The target is a macrolide ABC transporter ATP-binding protein: MIELKGVKKIYQMDHVKVAALRGIDLKIEEGEYVAIMGPSGSGKSTLMHIIGCLDRPTEGLYIFRNTPVHELTEEKLAEIRRDRVGFVFQNFNLLPRITARENVELPMIYKGIKAKERHQRAVELLRKVGLGARVNHKPTELSGGERQRVAIARALANEPDIILADEPTGNLDTKTEEEILKIFDQLWDEGKTIIVVTHDPEVAAHAKRIIHIRDGKIVD

The starting binder is a nanobody of 121 residues: EVQLVESGGGLVKPGGSLRLSCAASGFTISKYLMAWFRQAPGKEREFVSAIQPGGITDYVDSVKGRFTISRDNAKNSLYLQMNSLRAEDTAVYYCAAFLLRFGFIPILDYWGQGTLVTVSS

The two are predicted to dock like this:
């Protein structure tokens, strides 16, 4: 599924270079549930952004389903992000003036899925995450846990190859956190490939494989 | 200051035509997913049509073949040509703009105040 070989990420800041990733070797197979753990500033979010095609490696190889992502144009990267990657973020990234259903539909509009089909699919996905009664509610009418359930449904909208979650429970209380993590467990049981970035051992314990990153390198 | 201002609504007979306009200020529409929504009295707001930055269009089934969405990036304006109007098209029509980072991460949305379209004999 995902293969990184010698991946580096270097940011240029005026006359200083900052090495956010300093040579990452990582292979993730289809159907894995992987946690990437590290402290603030470890490079874990940078690694997630590269895996999700939100950013490019500065050096090294990134192969995604036999595609050499490190060689792609911006147009081809955008297609991979749209079609193959579902994102769940700590801050939800929901648009407040449209409904839960409309938030889930938005990426399907960009993919060109027609209005009737995307409406039906959005409702089905919201039922799957336990929000069947709230499809027409706006995010401002939803709890943090309900907002994250909408974000998970949106991440599934384009039938992605992987689900990438960045601190997906960081804004939630412990009871709500466990409910959200159970949804990820269920998605994994269905065969989804899940990658969670977190600093929390309780979140990482749901993964089948834990990868530790510190100072831009994988460590053990 | 960001604004979307709709115009061109009015009273029209069944079978007639109207052209709605939406003038945008405070941002450039070329990078946005631009859309029309409508809300009939007592009903929930519904999607009508959208046009992507690259020009790909989409329509709800009930308006296909009758409505045409377009934009003019030089005038920073969105349009909806509505032909063969029916009584069930009566609604307040809203212009909306959606900015998605990388084409899928929603960042923000802007909305107009709406323009009323009444289709009545």

The site on the target includes a largely hydrophobic stretch (L54, F87, F89, L95, I98, L106, I109 and Y110) and several basic residues, among them R81, R97, K114 and R118. The binder meets it mostly through CDR3, with help from CDR1, CDR2 and the framework. Numbering runs sequentially along each chain and follows no antibody scheme. Every structure and outcome here reflects a computed view of the interface, not a laboratory measurement.

Q: In round 1, could you tell me whether the binder swap D58->Y tends to improve or spoil predicted binding?

A: It tends to spoil it, and badly. In CDR2, D58 forms a salt bridge with target R118, and with tyrosine there the binder cannot be placed reliably. The lost charge, the added bulk or both may be responsible. D58 stays.

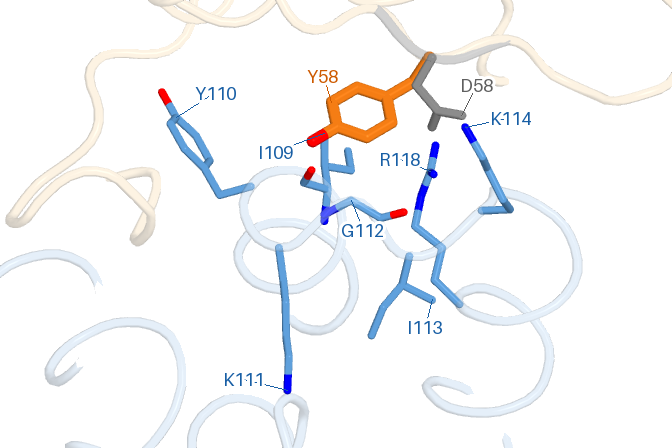
D58->Y laid onto the earlier pose near target K114 and R118, with the old side chain gray, the new one orange and target residues blue. These views use one predicted model apiece and draw its polar contacts as dashes; the text follows the consensus of the predictions, so the two can differ.

Q: In round 2, is I107->T likely to strengthen binding?

A: No, it is predicted to be neutral. This CDR3 position only grazes target L95, whether it holds isoleucine or the smaller, polar threonine. Elsewhere, binder F98 gains contact with target L106, while binder R45 loses its hydrogen bond to the backbone of target R97. The swap is not kept.

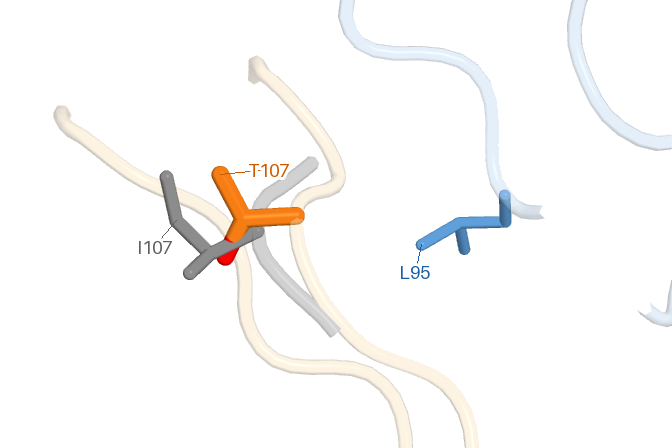
I107->T beside target L95.

Q: For round 3, how does I107->L compare with the best design so far?

A: It probably matches it. Leucine brushes target N93 as well as L95 but settles against neither. With two different replacements making little difference, this side chain seems to contribute little. The starting design stands.

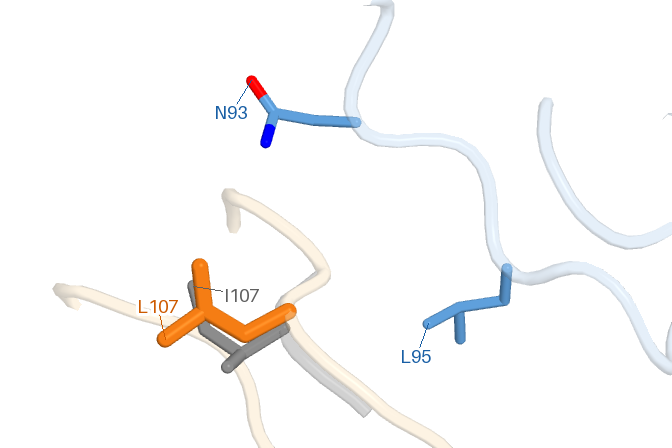
I107->L with target N93 and L95.

Q: Round 4: tighter or looser predicted binding after D109->E?

A: Tighter. In CDR3, D109 rests against target L95 and R97. Glutamate keeps both contacts and adds a hydrogen bond to the backbone of R97. Its extra methylene plausibly gives the same acidic group the reach to make that bond. This becomes the best design so far, and E109 is carried forward.

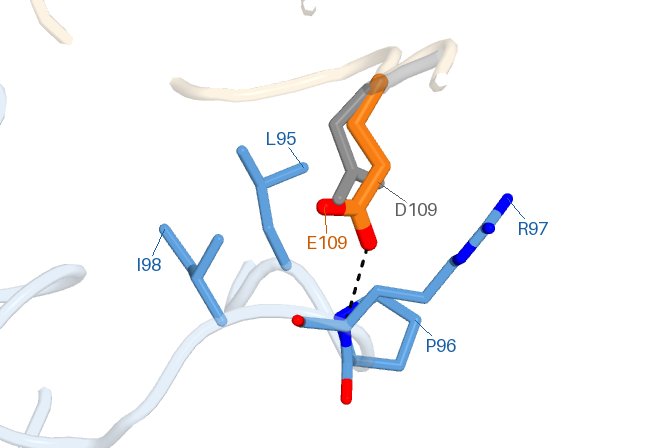
D109->E beside target L95, P96, R97 and I98.

Q: In round 5, does L100->G cost us anything in binding?

A: No cost; predicted binding holds. L100 in CDR3 lies against target Y110, which glycine hardly reaches, while binder I105 picks up contact with target F87. Either the leucine contributes little or the new contact compensates. With no clear gain, L100 stays.

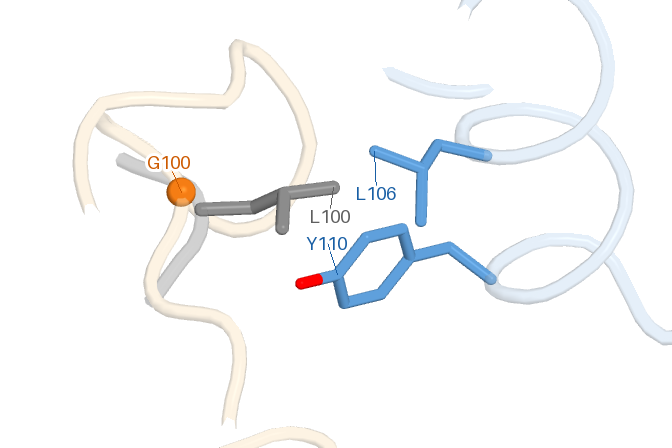
L100->G with target L106 and Y110.

Q: In round 6, does P53->N tend to improve or spoil modelled binding?

A: It seems to do neither. P53 in CDR2 only skims target Y110, and asparagine finds no lasting partner on the target. There appears to be little contact to lose, and the swap is set aside.

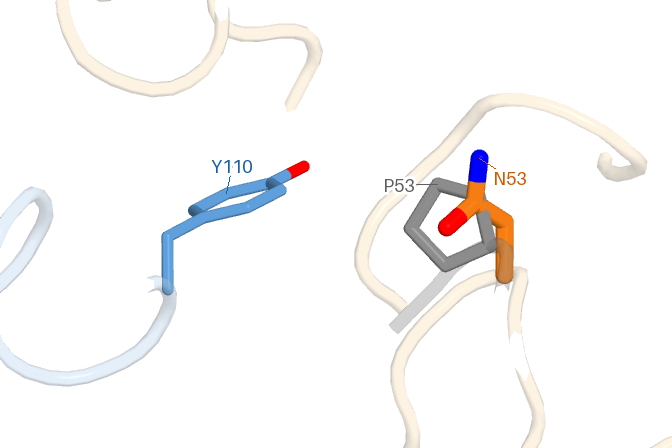
P53->N near target Y110.

Q: In round 7, is F104->Y likely to strengthen binding?

A: No, the prediction is about level. F104 in CDR3 sits against target L54, R81 and F87. Tyrosine keeps F87 but trades the other two for target P107 and a hydrogen bond to the backbone of target R154. The added hydroxyl finds a partner, yet gains and losses apparently cancel. Tyrosine is not adopted.

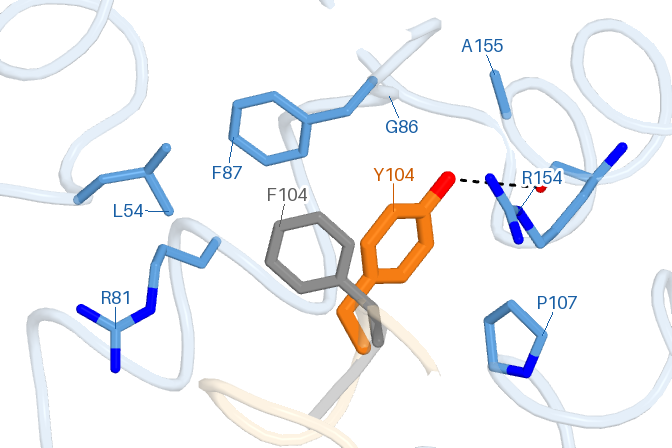
F104->Y among target L54, R81, F87, P107 and R154.

Q: For round 8, how does P106->L compare with the best design so far?

A: It is predicted to underperform by a wide margin. P106 in CDR3 nestles against target L95, L106 and R154, and the leucine variant has no dependable bound arrangement. Proline is compact and restricts the backbone, so leucine may crowd the site or let the loop lose its shape. P106 stays.

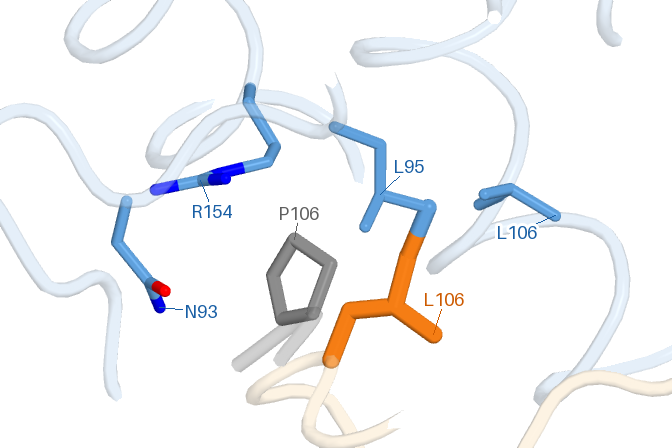
P106->L with target N93, L95, L106 and R154.

Q: Round 9: tighter or looser predicted binding after P106->V?

A: Much looser. Valine is closer to proline in size, yet the fit against target L95, L106 and R154 again gives way to an uncertain placement. Since both hydrophobic replacements fail, the proline ring's shape or backbone restraint probably matters more than greasiness. The swap is dropped.

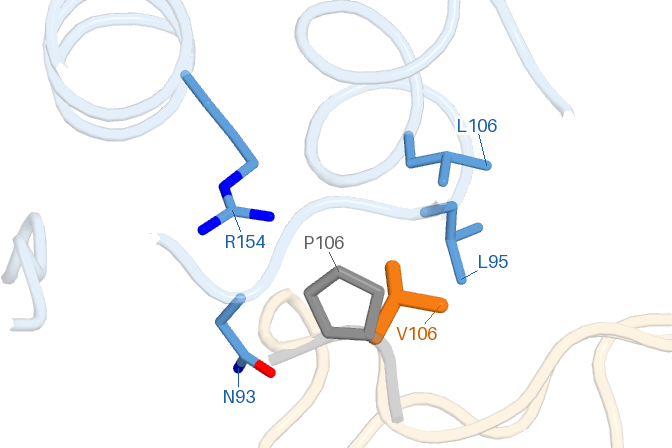
P106->V with target N93, L95, L106 and R154.

Q: In round 10, does L100->K cost us anything in binding?

A: Yes, predicted binding weakens. Lysine lies against target Y110 as leucine does, but other CDR3 contacts disappear: binder F98 with target I98, binder F102 with target R81, and binder P106 with target R154. Because glycine is tolerated here, losing leucine is an unlikely cause. A long, charged side chain more plausibly unsettles the loop. L100 stays.

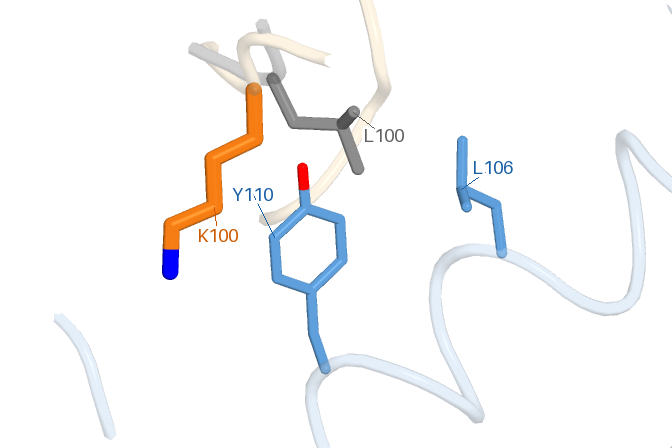
L100->K near target L106 and Y110.

Q: In round 11, would you say E109->L tends to improve or spoil predicted binding?

A: It tends to spoil it severely. Binder E109 touches target L95 and R97 and hydrogen-bonds to the R97 backbone, whereas the leucine variant yields no trustworthy complex. Leucine's side chain cannot make that bond. Aspartate holds a pose without it, though, so losing an acidic, polar group near the arginine may matter more. E109 stays.

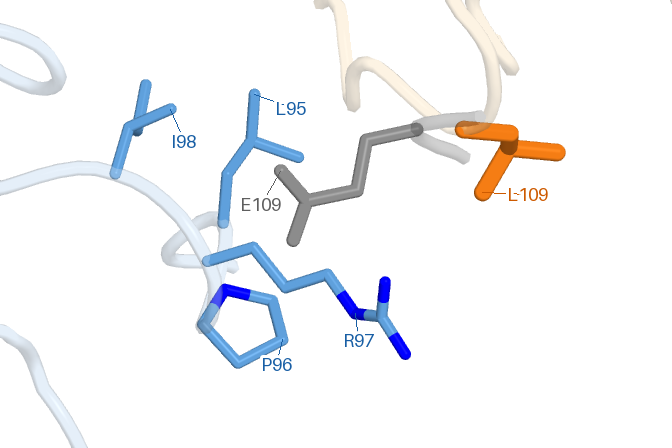
E109->L beside target L95, P96, R97 and I98.

Q: In round 12, is D58->L likely to strengthen binding?

A: No, it is expected to weaken it greatly. In the best design so far, binder D58 forms salt bridges with target K114 and R118. With leucine, the binder's position becomes uncertain. Leucine is much smaller than the tyrosine of round 1, which points to the missing negative charge as the shared problem. D58 stays.

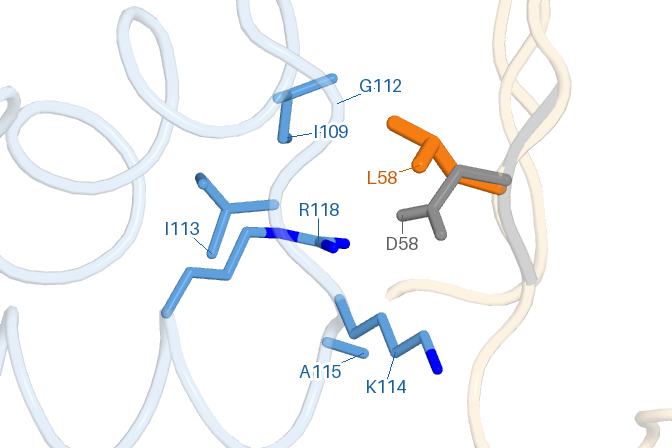
D58->L near target K114, A115 and R118.

Q: For round 13, how does F104->L compare with the best design so far?

A: It is predicted to outperform it. Leucine keeps contact with target F87 and gives up target L54 and R81, while neighbouring binder I105 now reaches L54. The contacts alone do not explain the gain; a smaller side chain may let the loop settle more comfortably than either aromatic ring does. L104 is carried forward with E109.

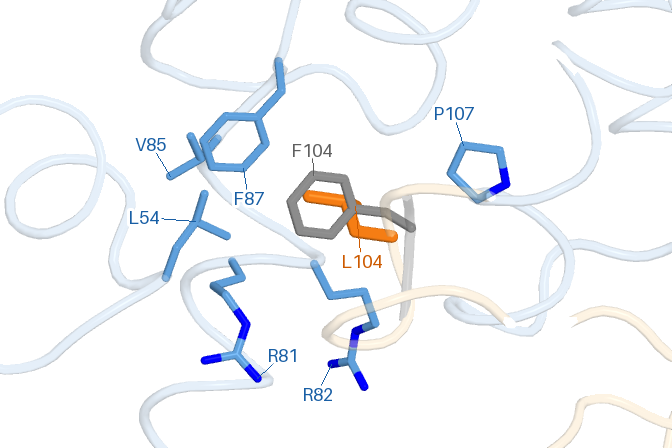
F104->L among target L54, R81, R82 and F87.

Q: Round 14: tighter or looser predicted binding after Q52->I?

A: Tighter. Q52 in CDR2 hydrogen-bonds to the backbone of target I109 and Y110 and leans on Y110. Isoleucine gives up those bonds and makes nonpolar contact with both residues, while binder L104 gains contact with target R82. This hydrophobic patch may suit isoleucine better, since a buried amide must shed its water before it can bond. The swap is kept.

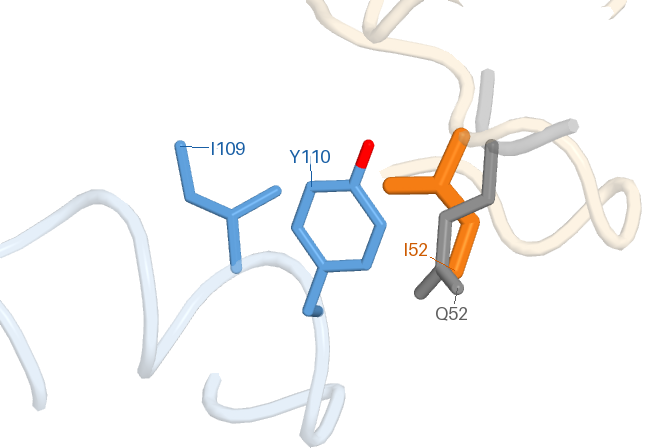
Q52->I beside target I109 and Y110.

The best design overall carries Q52->I/F104->L/D109->E: EVQLVESGGGLVKPGGSLRLSCAASGFTISKYLMAWFRQAPGKEREFVSAIIPGGITDYVDSVKGRFTISRDNAKNSLYLQMNSLRAEDTAVYYCAAFLLRFGLIPILEYWGQGTLVTVSS

It is predicted to bind far better than the starting nanobody, and its interface is modelled with confidence.

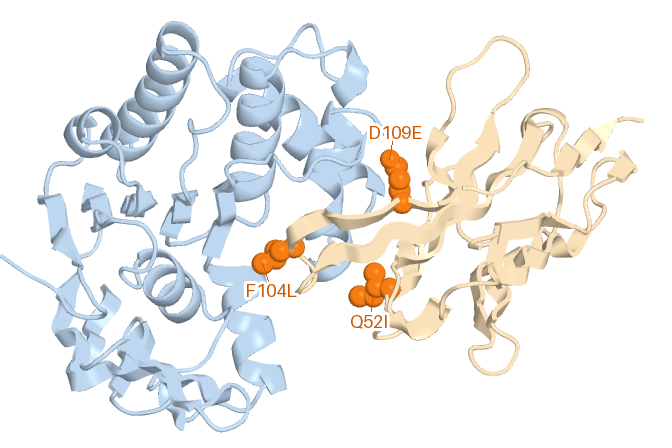
The whole final complex, with the target pale blue, the binder pale orange and the side chains changed by Q52->I/F104->L/D109->E as orange spheres.

For this target, the predictions favor hydrophobic packing supported by acidic side chains. Binder position 58 wants aspartate facing target K114 and R118. Binder position 109 wants an acid beside target R97, preferably glutamate, which reaches the backbone. Proline suits binder position 106, against target L95, L106 and R154. Aliphatic side chains do best of those tried at two further binder positions: leucine at 104, against target F87, and isoleucine at 52, against target I109 and Y110. Binder L33, R45, F47, F98, F102, I105 and W111 also line the interface, but their preferences are untested.

On the binder, the predictions argue against replacing the acids at 58 and 109 with hydrophobic residues, exchanging P106 for leucine or valine, or putting lysine at 100. The swaps tried at the lightly engaged positions 53 and 107 make little difference. Hydrogen bonds alone are a poor guide: predicted binding stays level when tyrosine adds one at 104, and improves when isoleucine trades them for hydrophobic contact at 52.